A histidine exposed on a helix marks this site on a bacterial HPt domain-containing protein. The binder is an antibody Fv, whose heavy- and light-chain residues carry the prefixes HC and LC; unprefixed residues belong to the target. Numbering runs sequentially along each chain. The structures are computed, and every effect on binding is a prediction drawn from the modelled interface, not a measurement.

Target sequence: MLNWDYLNEISGGDSEFIAELLNDFLNSAPALLAQIEQAIARDDAAALTRAAHTLKGSARSIGAESLAEYALALEQLGKSGQLANAPEAWQSLSEQWTQLQRYLDAHLQRNAA

Starting Fv: VH: QITLKESGPTLVKPTQTLTLTCSFSGFSLFTSGDAFGWIRQPPGKALEWLALINWNDGKGHTTSLKTRLTISKDTSKNQVVLTMTNMDPVDTATYYCARDDWSSEDPIDGLAIWGQGTTVTVSS VL: ELVLTQPPSVSAAPGQKVTISCSGSSSYLRVHEVSWYQQLPGTAPKLLIYDDNERPSGIPDRFSGSKSGTSATLGITGLQTGDEADYYCGTEHVLRLIHVFGGGTELTVL

Structure prediction before any mutation:
Amino acid sequence: MLNWDYLNEISGGDSEFIAELLNDFLNSAPALLAQIEQAIARDDAAALTRAAHTLKGSARSIGAESLAEYALALEQLGKSGQLANAPEAWQSLSEQWTQLQRYLDAHLQRNAA
Amino acid sequence: QITLKESGPTLVKPTQTLTLTCSFSGFSLFTSGDAFGWIRQPPGKALEWLALINWNDGKGHTTSLKTRLTISKDTSKNQVVLTMTNMDPVDTATYYCARDDWSSEDPIDGLAIWGQGTTVTVSS
Amino acid sequence: ELVLTQPPSVSAAPGQKVTISCSGSSSYLRVHEVSWYQQLPGTAPKLLIYDDNERPSGIPDRFSGSKSGTSATLGITGLQTGDEADYYCGTEHVLRLIHVFGGGTELTVL
């Protein structure tokens, strides 16, 4: 789910720093996903491109390379104006997000409270 | 077309607080994705990023100066403000504001739009 | 700490090609996008390249960017005397809202 070689390299193996970074992502990603969904619903190619681009960068920042590729696919659909294909790509991104979210929640023990 | 202009004092004394304002024009409001940064360049030296503020009020500061820097925005005035405390002669530099460009179909994630810069001298 | 390293200077004759490297202090650039800036004498920096290899409108295609592993490269072909400038690479961490510049490279066209 994550590129741990990347995460360990940028953190020097500091697990507390990694946990903060992963929590920052979990706190910001839902808003970006909502923006992507709304942009598709409005047929707004520019808004789709912006939100997908931001999610791609955020996913790369934590080493979530697969999620970043799904976000890239939506960014490319926005840039080309091919929004008819966007609902199917959104479904794939949303599924990948759900799997990643479960993985991150388990890793961080966010449900322990 | 979005344009940026830095304003503030050109001469400050050591220990004083510098306040710089970046004013922008064009039909640009703080929209999703917008981000503004402050960068400085001492005479003959490299660019040094100082701080960033984004559309949702998220802020970042260069680590070495974070206790001296405050960045804020005023959407009603189309302004971003940088405050830097305890100025020292080594802080003499040209100060730039810059931003990304999300006004087109292809967002530009780099610092696409720069002000002309304002030179600040710190001297007694 | 993220540090971007560039050679302090490069030179080439008019019409030649030059490359300017930018390397990260960690494997950061492997997954993060690089931008390039030109600063002509006495002027503000100007964005040349974003997202590793994209050119903003108005930048001629003799400027190119590429990235491999932990290193990024700015290429300039058909050098002109007007290309004499300082060149900076930059990158950012989107979640931490951090931006970093390299130390800059002075290009001389002989």

In the starting design, the first baseline, the histidine H53 meets HC W102 and HC D109. LC L95 rests against L21, F25, S58 and S61, while CDR-L1 reaches Y6, E9 and R60.

The first variant combines LC Y28F and LC V31L in CDR-L1 with LC R96Y in CDR-L3, and is predicted to bind about as tightly as the baseline. LC Y96 gives up the arginine's salt bridges to E20 and D24, while LC F28 settles against I10 and LC L31 reaches E65 as well as Y6. New packing may offset the lost charge pairing, though the pose also shifts.

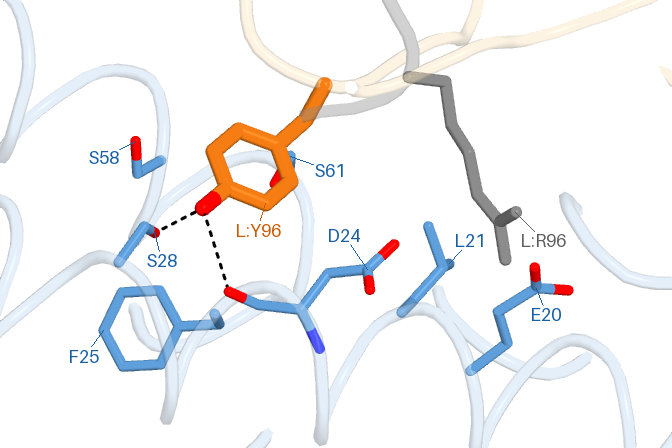
LC R96Y near E20, L21 and D24, with the old side chain in gray, the new one in orange and target residues in blue. In every panel, a dashed line is a polar contact in that particular model; the text follows the consensus of the predictions, so the two can differ.

HC D106Y in CDR-H3 and LC S27R in CDR-L1 leave predicted binding essentially unchanged. The arginine trades the serine's hydrogen bond to E9 for a salt bridge to D5, and the tyrosine loses the aspartate's glancing contact with K79.

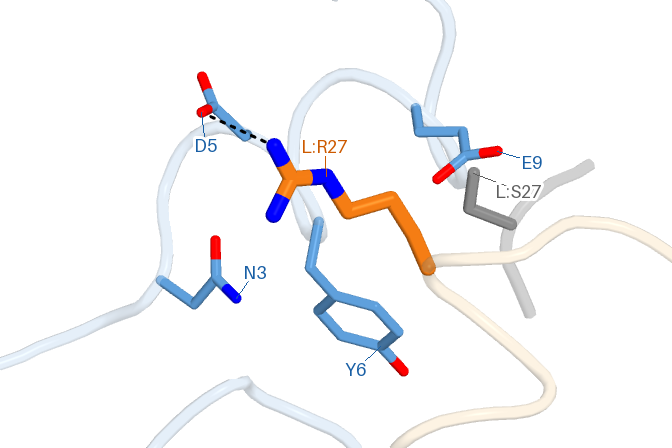
LC S27R beside D5, Y6 and E9.

With LC S26E and LC E33H, both in CDR-L1, predicted binding again holds level. The salt bridge from LC E33 to R60 disappears, as does the serine's faint contact with E9 and I10. A shift in pose brings HC W55 against A51 and LC S27 against F17, which may compensate.

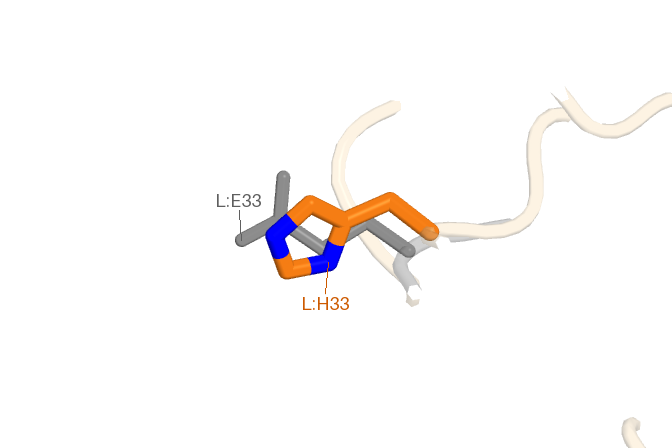
LC E33H, with the old binder laid onto the new pose and no target residue near enough to draw.

Pairing LC H32D in CDR-L1 with LC V94S in CDR-L3 makes no clear difference to predicted binding. The aspartate lacks the histidine's hydrogen bond to Y6 and only grazes S61, while serine sits on G57 as valine does. Elsewhere, R50 exchanges a backbone hydrogen bond with HC W102 for a salt bridge with HC D100.

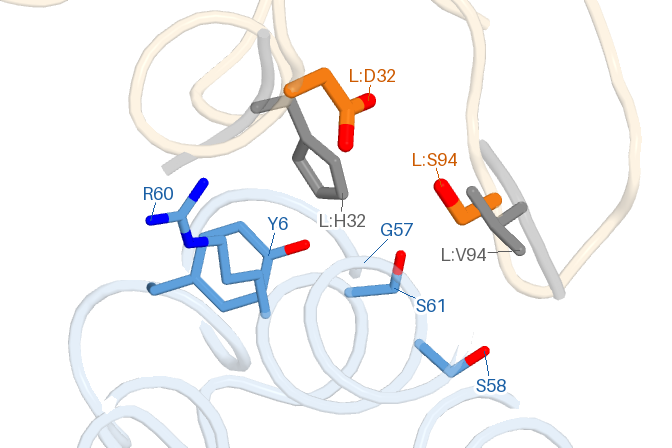
LC V94S and LC H32D near Y6, G57 and S61.

At the same positions, LC H32N and LC V94Y give a variant expected to bind much like the baseline. Asparagine lets go of Y6 and S61, whereas tyrosine keeps the G57 contact and extends to H53, packing against it and forming a hydrogen bond. Loss and gain may cancel.

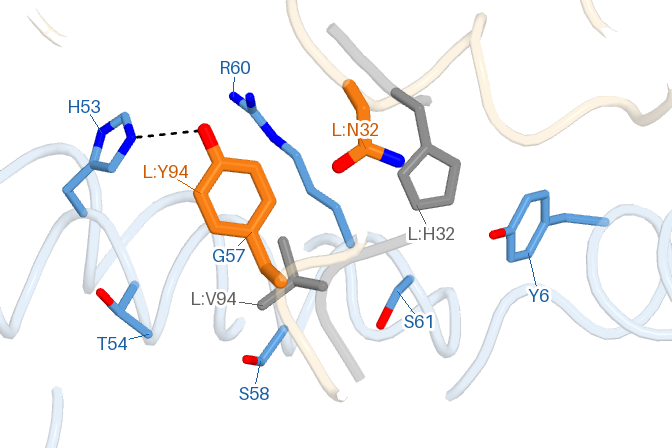
LC V94Y and LC H32N with Y6, H53, G57 and S61.

LC V34A, at the end of CDR-L1, is predicted to be neutral. Neither valine nor alanine makes lasting contact with the target.

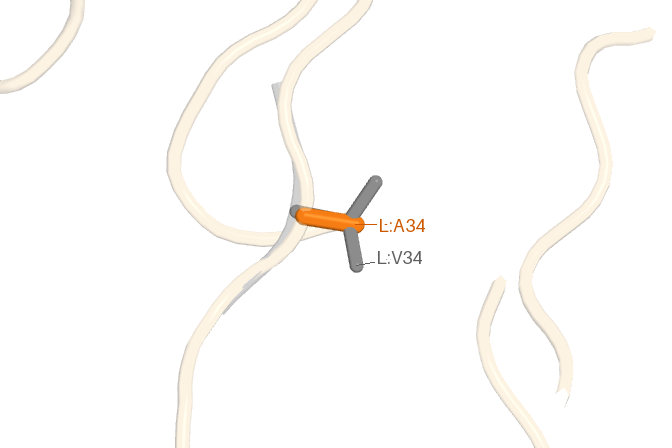
LC V34A, with the old binder superposed on the new pose and no target residue within drawing range.

A variant carrying HC S103Y and HC D109E in CDR-H3, together with LC Y28F, is predicted to bind more weakly. Marginal contacts from HC S103 to R50 and from LC Y28 to I10 vanish, but the longer glutamate still packs against H53 and hydrogen-bonds to it. These small changes do not explain the decline or single out an edit.

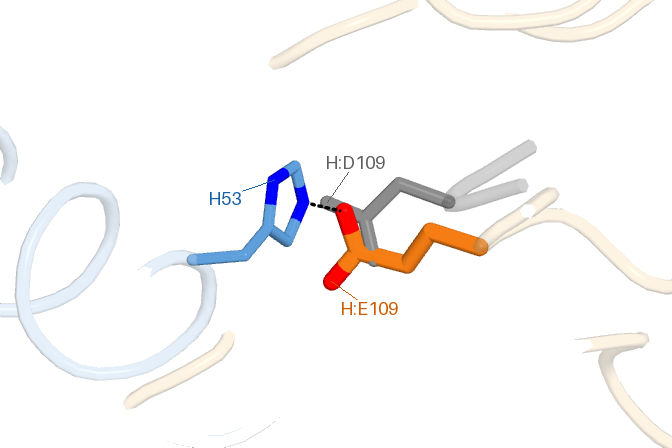
HC D109E beside H53.

HC W102Y, in CDR-H3, leaves predicted binding about where it is. Tyrosine lies against R50 and H53 as tryptophan does, although the backbone hydrogen bond to R50 is lost. Either aromatic ring appears able to cover these flat side-chain groups. The starting design remains the baseline.

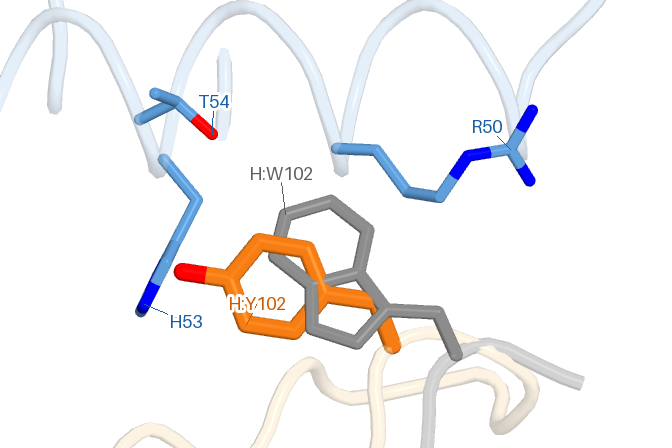
HC W102Y with R50, H53 and T54.

With LC V94A alone, the Fv is predicted to bind more tightly. Alanine keeps the contact with G57, and LC H32 gains packing against R60. Glycine leaves the helix backbone exposed, and trimming the branched valine opposite it may let neighbouring residues settle closer. This variant becomes the baseline.

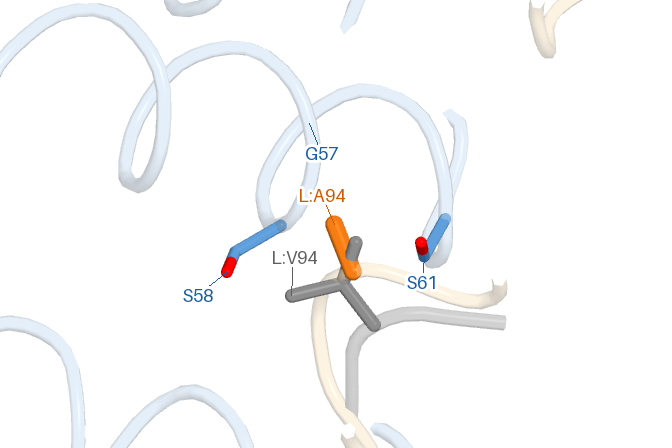
LC V94A facing G57, S58 and S61.

HC P107A, in CDR-H3, has no appreciable effect on predicted binding. In this baseline the proline only brushes K79, and alanine does the same, so the rigid ring seems dispensable.

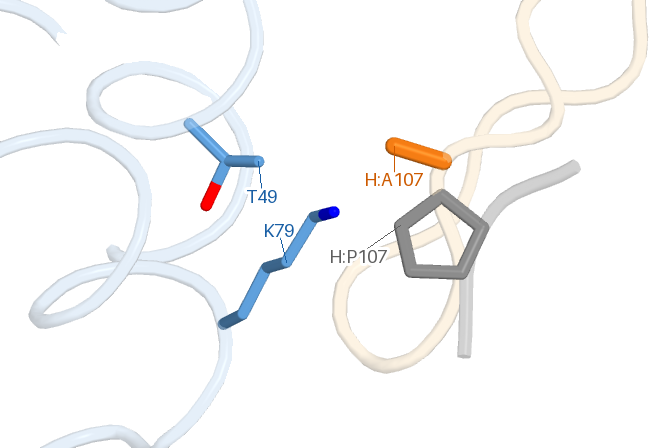
HC P107A near T49 and K79.

The CDR-H3 edits HC D100N and HC D109E yield a variant predicted to bind more weakly. In the baseline, HC D100 forms a salt bridge with R50; neutral asparagine loses touch with the target, and the pose shifts. HC E109 retains the contacts with H53. The missing charge is a plausible cause, but HC D109E also appears in the earlier weakened variant and may contribute.

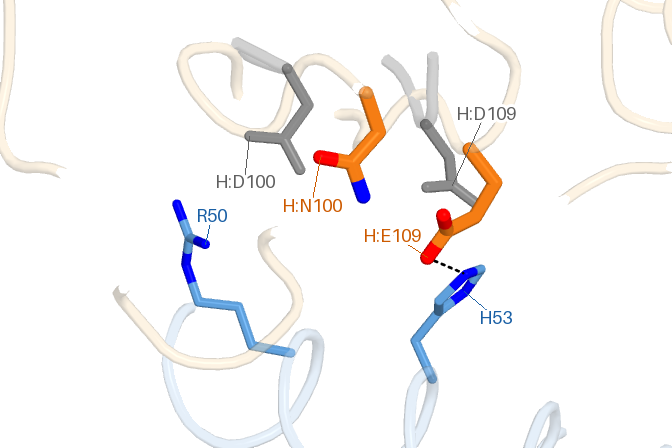
HC D109E and HC D100N with H53 and R50.

When HC A35L in CDR-H1 accompanies HC G58N in CDR-H2, the Fv is predicted to bind more tightly. Leucine, like alanine, only skims R50, and neither residue at HC 58 engages the target. The gains lie nearby: HC W55 packs against T54 and swaps its packing on Q35 for a hydrogen bond, and HC N56 also bonds to Q35. This suggests an indirect effect on how CDR-H2 sits. Both edits are carried forward.

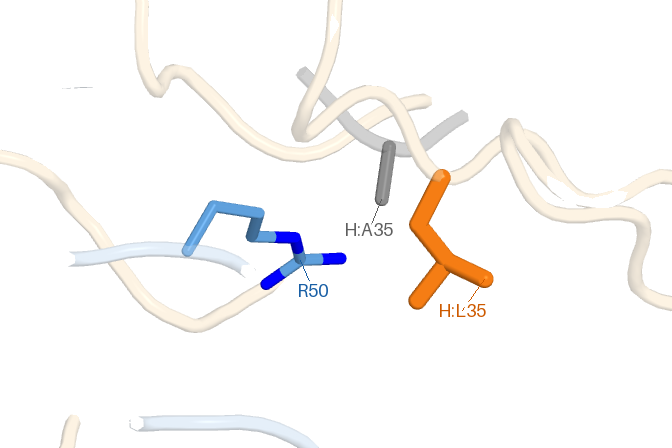
HC A35L beside R50.

The next variant introduces HC L35D along with HC S103T and HC E105R in CDR-H3, and is predicted to bind more tightly still. Aspartate turns the leucine's slight contact with R50 into a salt bridge. HC 103 stays clear of the target, while HC R105, unlike the glutamate, lightly reaches A45 and the stretch from G78 to G81. HC W55 gains packing on L32, Q35 and A51 but drops its hydrogen bond to Q35. The new charge pair is an attractive explanation, though it is not isolated. All three edits enter the baseline.

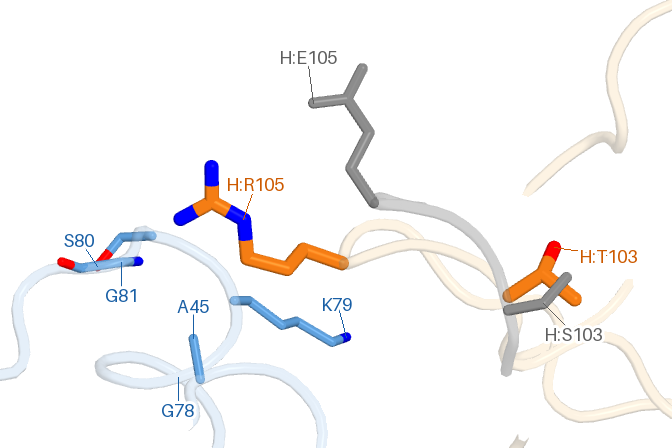
HC E105R and HC S103T, shown with A45 and G78 through G81.

HC D35G combined with LC A94V is predicted to bind far more weakly. Glycine forfeits the salt bridge to R50, which also loses its backbone hydrogen bond with HC G33 and its packing with HC W55. Valine still touches G57, but undoes an edit that helps on its own. Both changes probably contribute.

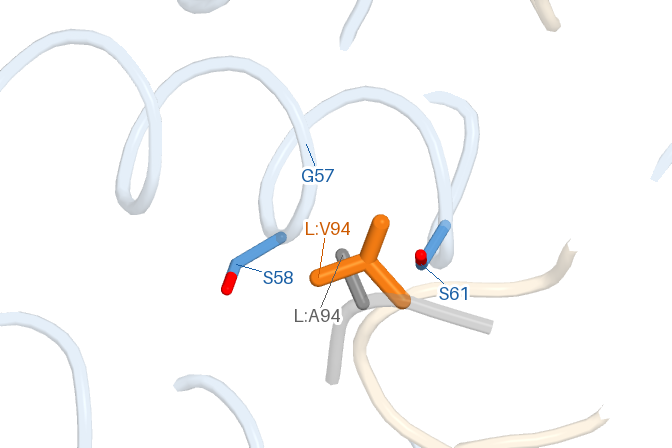
LC A94V opposite G57, S58 and S61.

Together, HC D35Q, HC W55S and LC S27P produce an Fv expected to bind much more weakly. Uncharged glutamine does not hold R50, serine abandons the whole surface covered by the tryptophan, and proline rests on E9 without the original hydrogen bond. The cost cannot be apportioned among them.

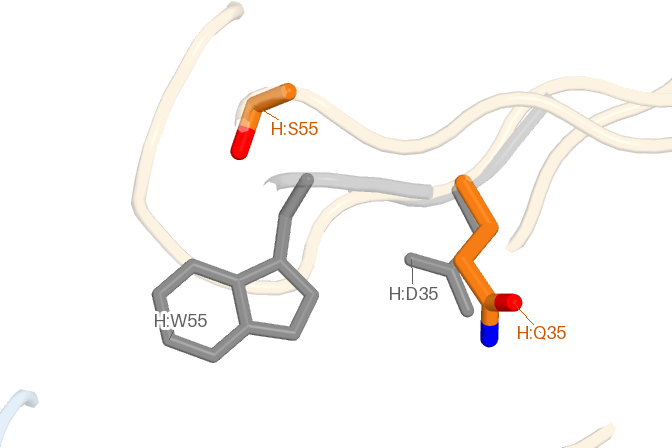
HC W55S and HC D35Q, with the old binder overlaid on the new pose and no target residue close enough to show.

With the single edit HC W55Q in CDR-H2, the Fv is predicted to bind far more weakly. Glutamine preserves the hydrogen bond to T54 but none of the packing against L32, Q35, R50, A51 and T54. The salt bridge from LC R96 to E20 also goes. The tryptophan's value therefore seems to lie in its broad ring, which spans residues from different helices.

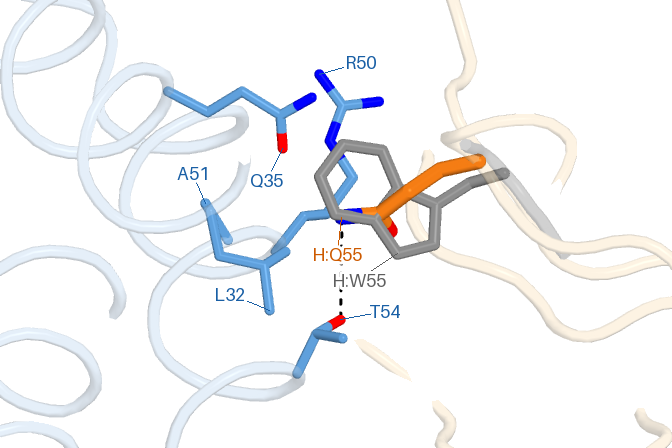
HC W55Q among L32, Q35, R50, A51 and T54.

LC A94S is predicted to bind on a par with the baseline and is not retained. Serine sits on G57 as alanine does, while HC P107 loses its packing on K79. A small side chain appears sufficient here, so LC H32D may have masked a benefit of serine in their earlier pairing.

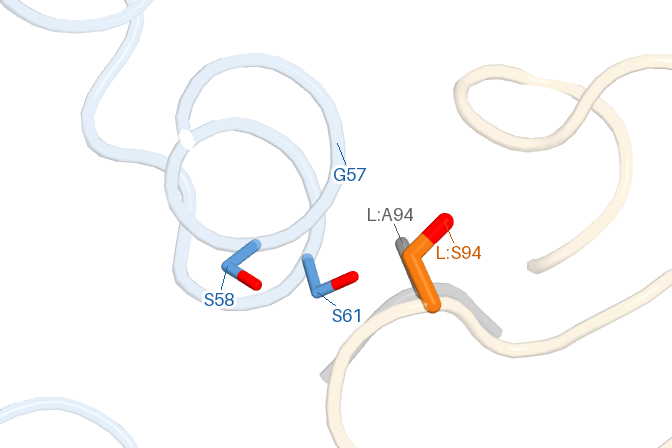
LC A94S next to G57, S58 and S61.

The best design overall differs from the start by HC A35D, HC G58N, HC S103T, HC E105R and LC V94A. It is predicted to bind far more tightly than the starting Fv, and its interface is modelled with confidence.

Final Fv: VH: QITLKESGPTLVKPTQTLTLTCSFSGFSLFTSGDDFGWIRQPPGKALEWLALINWNDNKGHTTSLKTRLTISKDTSKNQVVLTMTNMDPVDTATYYCARDDWTSRDPIDGLAIWGQGTTVTVSS VL: ELVLTQPPSVSAAPGQKVTISCSGSSSYLRVHEVSWYQQLPGTAPKLLIYDDNERPSGIPDRFSGSKSGTSATLGITGLQTGDEADYYCGTEHALRLIHVFGGGTELTVL

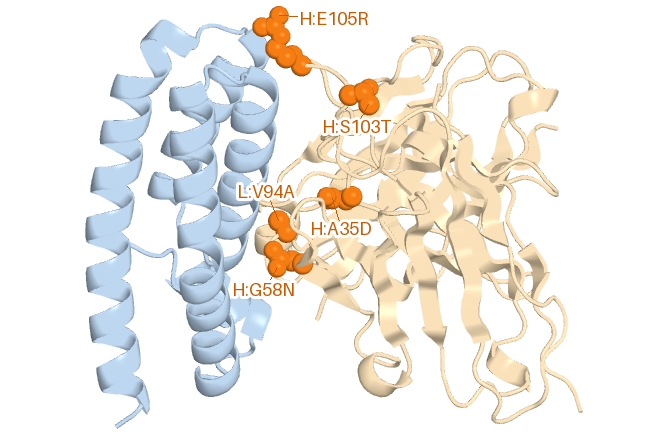
The whole final complex, with the target in pale blue, the binder in pale orange and side chains that differ from the start as orange spheres.

The predictions favor a binder that meets R50 with aspartates at HC 35 and HC 100 and lays a tryptophan at HC 55 across L32, Q35, R50, A51 and T54. At H53 they favor an aromatic ring at HC 102 beside an aspartate at HC 109. Opposite G57, alanine or serine suits LC 94 better than valine, although a tyrosine that reaches H53 is tolerated alongside another edit. LC L95 supplies hydrophobic packing on L21 and F25, but no variant tests it, and the polar light-chain contacts with E9, E20, D24 and R60 appear exchangeable. The changes to avoid are replacing HC W55 with a smaller polar residue and, on the evidence of combined edits, removing the negative charges around R50 or lengthening HC D109 to glutamate.